Side-chain changes in a nanobody designed against an MmcQ-like protein

The target was an MmcQ-like protein from Actinomycetota, possibly a single domain of a longer chain. Its site combined strands bearing hydrophobic and basic side chains with neighbouring loops rich in aromatic and polar ones. All structures and binding effects described here were computed, and none was measured.

Target sequence: MTRDLLVQICLEQPEAIEDFPFGEHVSVFKVGGKMFALLPFGSDVVSVTVKCDPGKAESLRQKYSAVRASNFHKKHWNRVFLDGSIPLKEIQEWIEDSYDLVVDNLPKTLRSRLQQEIRDLGD

The binder was a 122-residue nanobody, numbered sequentially along its chain rather than by an antibody scheme. Each trial made one change to the current lead, the best design up to that point.

Starting sequence: QVQLVESGGGLVQAGASLRLSCAASGSGLDNEFGLFGWYRQAPGKQRELVAAILSLNGLTNYADSVKGRFTISRDRAKNMVYLQMNSLKPEDTAVYYCNFRVLLEDGSEDSWGQGTQVTVSS

The predicted pose of the binder on its target:
Amino acid sequence: MTRDLLVQICLEQPEAIEDFPFGEHVSVFKVGGKMFALLPFGSDVVSVTVKCDPGKAESLRQKYSAVRASNFHKKHWNRVFLDGSIPLKEIQEWIEDSYDLVVDNLPKTLRSRLQQEIRDLGD
Amino acid sequence: QVQLVESGGGLVQAGASLRLSCAASGSGLDNEFGLFGWYRQAPGKQRELVAAILSLNGLTNYADSVKGRFTISRDRAKNMVYLQMNSLKPEDTAVYYCNFRVLLEDGSEDSWGQGTQVTVSS
């Protein structure tokens, strides 16, 4: 199922954990205590909310009708609908980009260790 | 900040129905990852979740002890959340609290009402 694949992509990120702050209403994926992806349950169309550089976030929303601003945190988050209009590979890259952005803002020791682990994976 | 005001509590006989209302006001209610919840606390017990509804898509969840008897619903236009309580039992006696939890980038934030008493006599 498409949702399960997104969960797998999120959990493949180094030291990513899945949390359920609302029980079975939404999955939240964290690294270093910070959210990098949110996956709600129970929607007809699967969506994932990811962090994105503000300029790129606006550009993606202009390019794709299935990419919308998230009210979660206005200028740094996009909600991406998996309605078939966007290749899954691009959505995977956006999840990975979100993870990297969050890691870039973690405390120095943890940031440096995780950035080295990402580089060593080569993917 | 969010303010929550509960109403509709009271004293009823076992088998009766009650409808609780929660009026929500303030900033942040349009956050798509907000969760409204009804909690209850009986004397000598811990506060427990009764029912919850996700702002984004209306997905609901219920405690096993109330499934089939209680229904949570939301009027988005009025920022009202309701708890319809049918087939009430003495075990449902508690103070009922409305809650709004919102996800933040690095945590979450809760708002609580002051509660409304529900007493079910046998």

The first trial, L103F in CDR3, was predicted to weaken binding greatly. The leucine had rested against the target's P21, F22, M35 and F72, whereas phenylalanine gave no reliable model of the complex. The ring may have been too bulky for this hydrophobic patch.

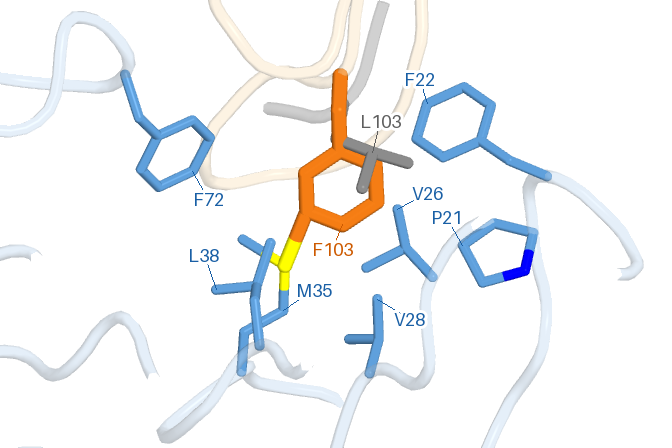
L103F beside target P21, F22, M35 and F72, with the old side chain gray, the new one orange and target residues blue. These views use one predicted model apiece and draw its polar contacts as dashes; the text follows the consensus of the predictions, so the two can differ.

L103Q, at the same position, was expected to hurt. Glutamine kept the target's F22 and M35 and reached V28, but let go of P21 and F72. Its polar amide was probably a poor match for these greasy surroundings.

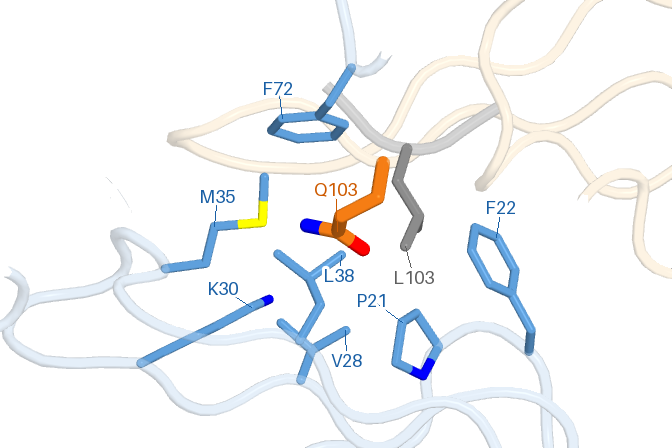
L103Q among target P21, F22, V28, M35 and F72.

In CDR1, L35K was predicted to weaken binding. Leucine had lain against the target's F22 and H25, while lysine met only F22. In CDR2, the binder's N57 also lost its hydrogen bonds to the target's F41 backbone and S43, and L59 lost its backbone bond to H25. Position 35 thus seemed to help seat the adjacent loop.

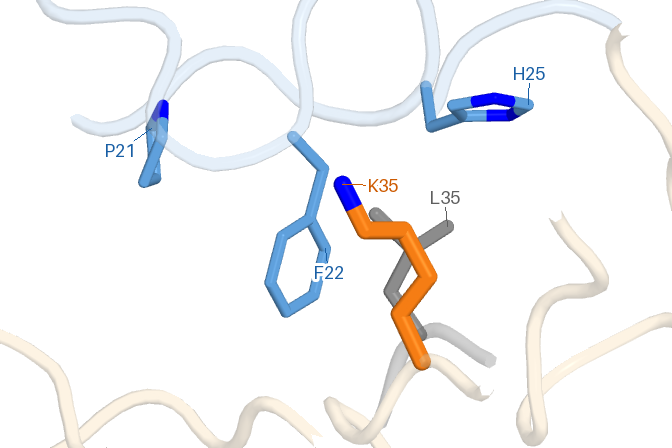
L35K near target P21, F22 and H25.

With L103I, predicted binding was essentially unchanged. Isoleucine preserved the leucine's contacts and added the target's V26 and L38. An aliphatic side chain of equal size evidently fitted, but the extra contacts brought no clear gain, so leucine stayed.

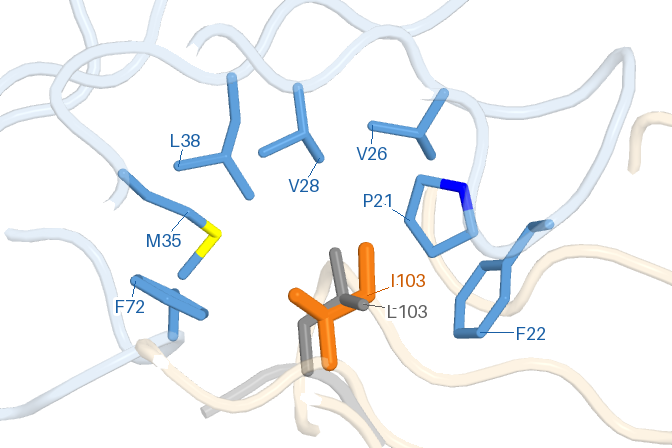
L103I with target P21, F22, V26, M35, L38 and F72.

The CDR3 change L104Y was expected to help, and it entered the current lead. Both leucine and tyrosine only grazed the target's M35 and F72, so direct contacts did not explain the gain. The binder's L54 newly touched target V26, but it had also done so with L103Q and L103I, without any overall benefit.

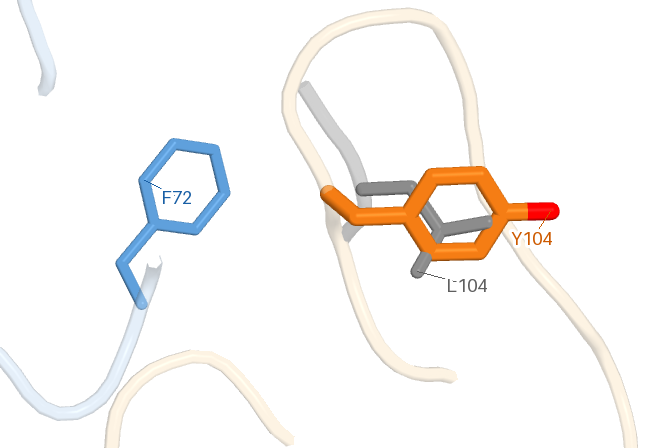
L104Y beside target F72.

F33V, in CDR1, was predicted to weaken binding severely. The phenylalanine had spanned the target's V26, L38, T49 and F72, of which valine reached only F72, and the binder's L54 lost touch with V26. A large side chain was apparently needed to cover this stretch of the strands.

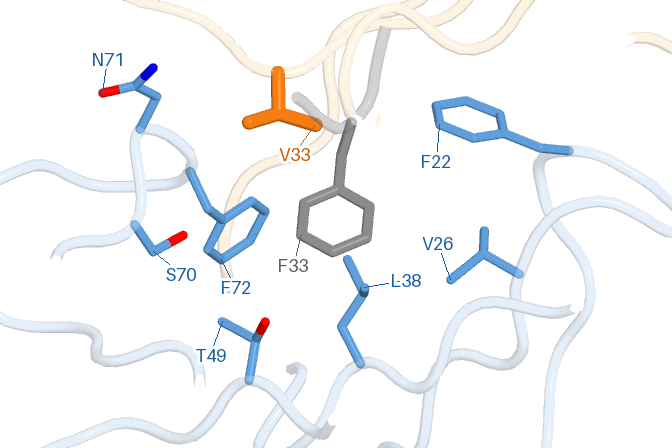
F33V facing target V26, L38, T49 and F72.

The CDR2 change A52T was expected neither to help nor to hurt. Alanine had scarcely reached the target's H25, while threonine formed a hydrogen bond with it. Such a bond may do little more than replace one to water, and alanine was retained.

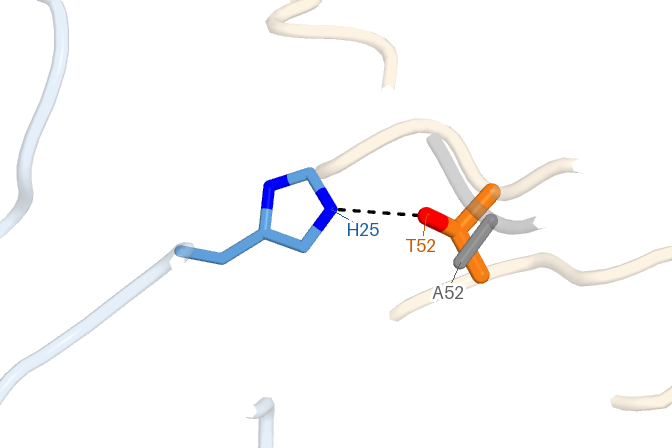
A52T next to target H25.

For E32I, in CDR1, the prediction was much weaker binding. The glutamate had leaned on the target's S70 and hydrogen-bonded to both it and the N71 backbone. With isoleucine, no dependable binding arrangement emerged. Its side chain cannot accept hydrogen bonds, which plausibly left this polar loop without a partner.

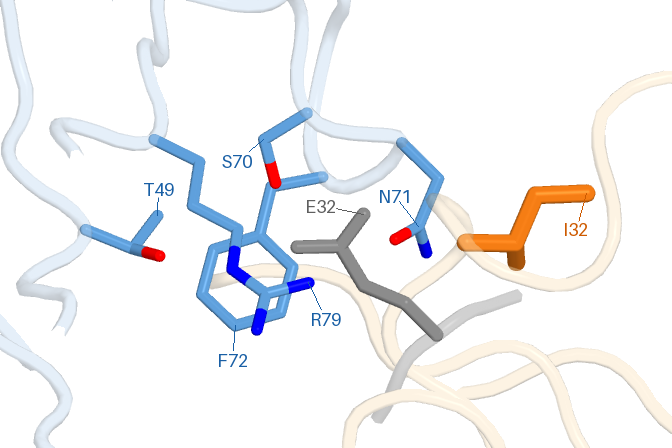
E32I near target S70, N71 and F72.

F33Y was predicted to strengthen binding and was carried forward alongside Y104. Tyrosine preserved the ring's contacts with the target's V26, L38, T49 and F72 and added a hydrogen bond to T49. The likely advantage was a hydroxyl that found a polar partner at no cost to the packing that valine had lost.

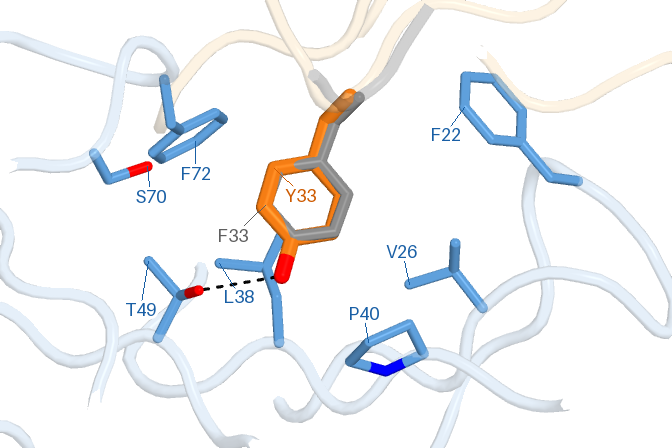
F33Y with target V26, L38, T49 and F72.

L59R, in CDR2, left predicted binding about where it was. Leucine had touched the target's H25, F41 and G42, with a backbone hydrogen bond to H25. Arginine gave up that bond and G42 but bonded to the target's E24 backbone, while the binder's N61 gained a bond to H25. These exchanges appeared to cancel, and leucine remained.

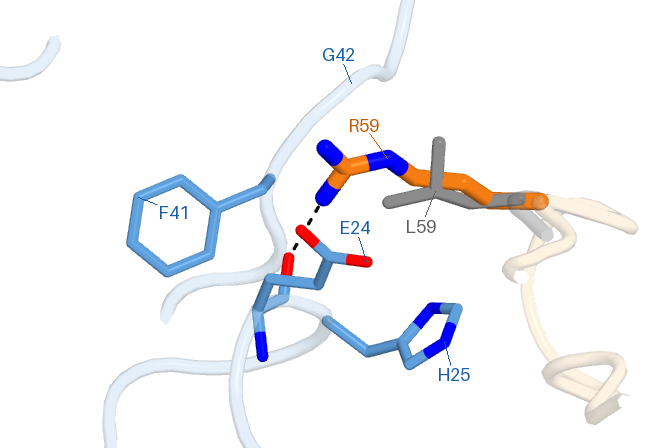
L59R beside target E24, H25, F41 and G42.

L35A was expected to hurt badly. Like lysine, alanine kept the target's F22 but lost H25. The binder's N57 again lost its bond to the F41 backbone, and L59 lost both its bond to H25 and its contact with F41. A methyl group was presumably too small to do the leucine's packing.

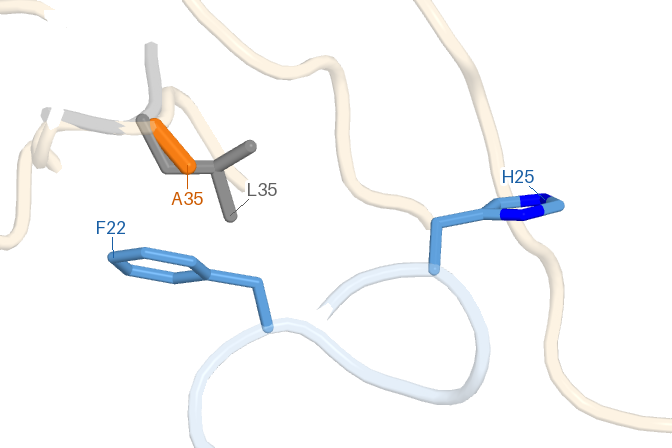
L35A near target F22 and H25.

L35P was predicted to weaken binding sharply. In place of the leucine's contacts with target F22 and H25, there was no trustworthy complex to inspect. Proline restricts the backbone and lacks an amide hydrogen, so it may have distorted the end of CDR1 as well as removing the packing.

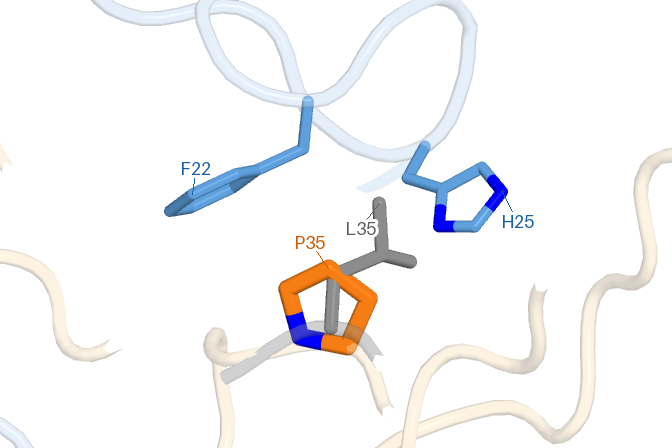
L35P with target F22 and H25.

The CDR2 change L54F was predicted to strengthen binding, and it joined Y33 and Y104 in the current lead. Phenylalanine met the same target residues as leucine, F22, H25 and V26, perhaps fitting the aromatic ones more closely. The surroundings also shifted: the binder's Y33 reached target P40 and N61 bonded to H25, while L59 withdrew from H25 and F41. The gain could not be assigned to any single contact.

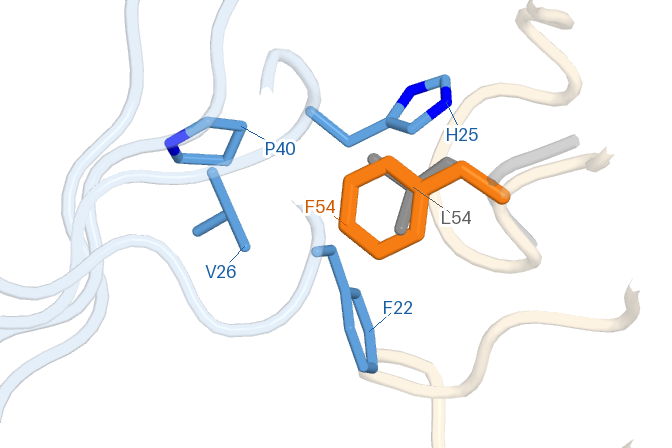
L54F among target F22, H25, V26 and P40.

L35Q was expected to hurt considerably. Glutamine held the target's F22 but lost H25, as lysine and alanine had, and a new contact between the binder's E32 and target N71 did not compensate. This time N57 kept its hydrogen bonds, suggesting that the leucine's own packing mattered apart from any support it gave CDR2.

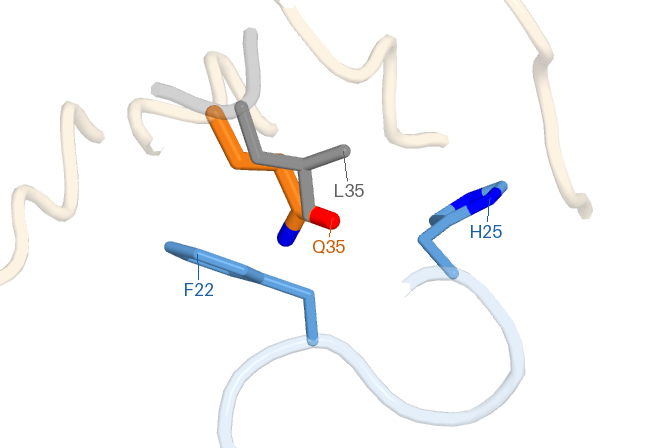
L35Q beside target F22 and H25.

Much weaker binding was predicted for L103V. Valine kept the target's P21, F22 and M35 but fell short of F72, and the binder's Y33 lost P40. A salt bridge gained between the binder's D106 and target K34 did not offset this. Since isoleucine was tolerated, the likelier problem was valine's smaller size rather than its branching.

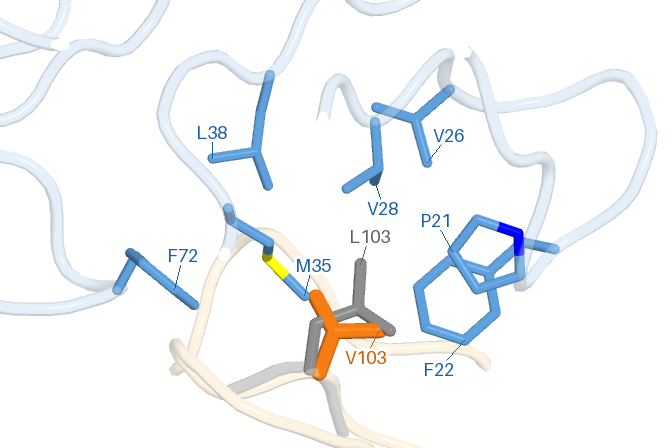
L103V with target P21, F22, M35 and F72.

L103F, now tried with Y33, F54 and Y104 in place, was again expected to hurt greatly. The leucine's contacts with target P21, F22, M35 and F72 once more gave way to an uncertain complex, suggesting that the changes elsewhere had made no room for a ring.

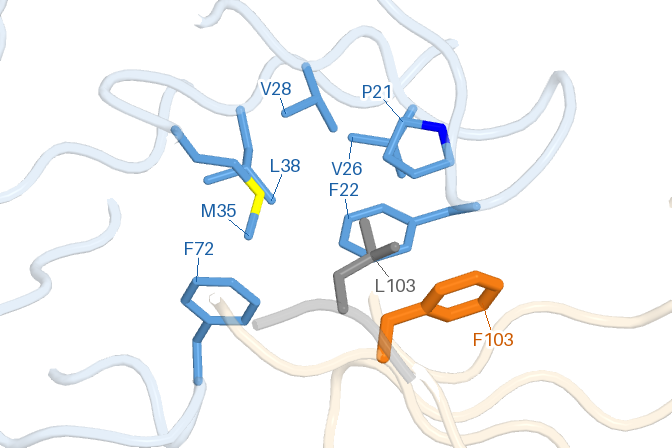
L103F among target P21, F22, V26, V28, M35, L38 and F72.

The best design overall carried F33Y, L54F and L104Y. It was predicted to bind far more strongly than the starting nanobody, and its interface was modelled with confidence.

Final sequence: QVQLVESGGGLVQAGASLRLSCAASGSGLDNEYGLFGWYRQAPGKQRELVAAIFSLNGLTNYADSVKGRFTISRDRAKNMVYLQMNSLKPEDTAVYYCNFRVLYEDGSEDSWGQGTQVTVSS

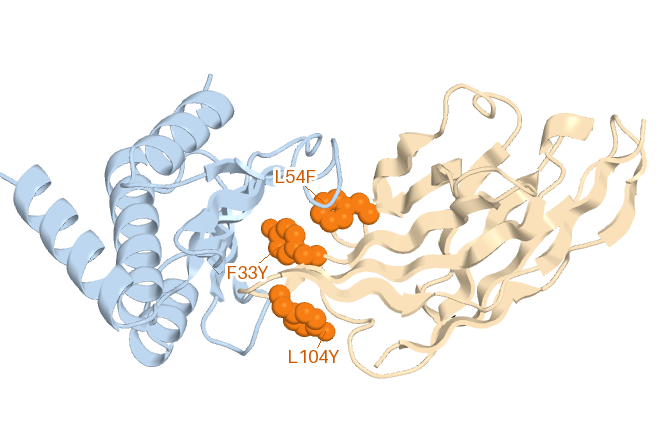
The whole final complex, with the target pale blue, the binder pale orange and the side chains that differ from the start as orange spheres.

Taken together, the predictions favored closely fitted hydrophobic side chains around the target's F22, H25, V26 and F72. Binder position 33 called for an aromatic ring, preferably tyrosine bonding to target T49. Position 35 did best with leucine against target F22 and H25, position 54 with phenylalanine beside the same residues, and position 103 with leucine or isoleucine reaching from target P21 to F72. Tyrosine was preferred at 104 for unclear reasons, while 52 and 59 tolerated the polar replacements tried.

Around this core, the predictions favored keeping the binder's E32 against target S70. The final model also paired N57 with the target's F41 backbone and S43, R101 with the P21 backbone, and E105 with K51, although these binder residues were never varied. The changes to avoid, by prediction, were shrinking 33, 35 or 103, placing polar side chains at 35 or 103, proline at 35, phenylalanine at 103, and a hydrophobic residue such as isoleucine at 32.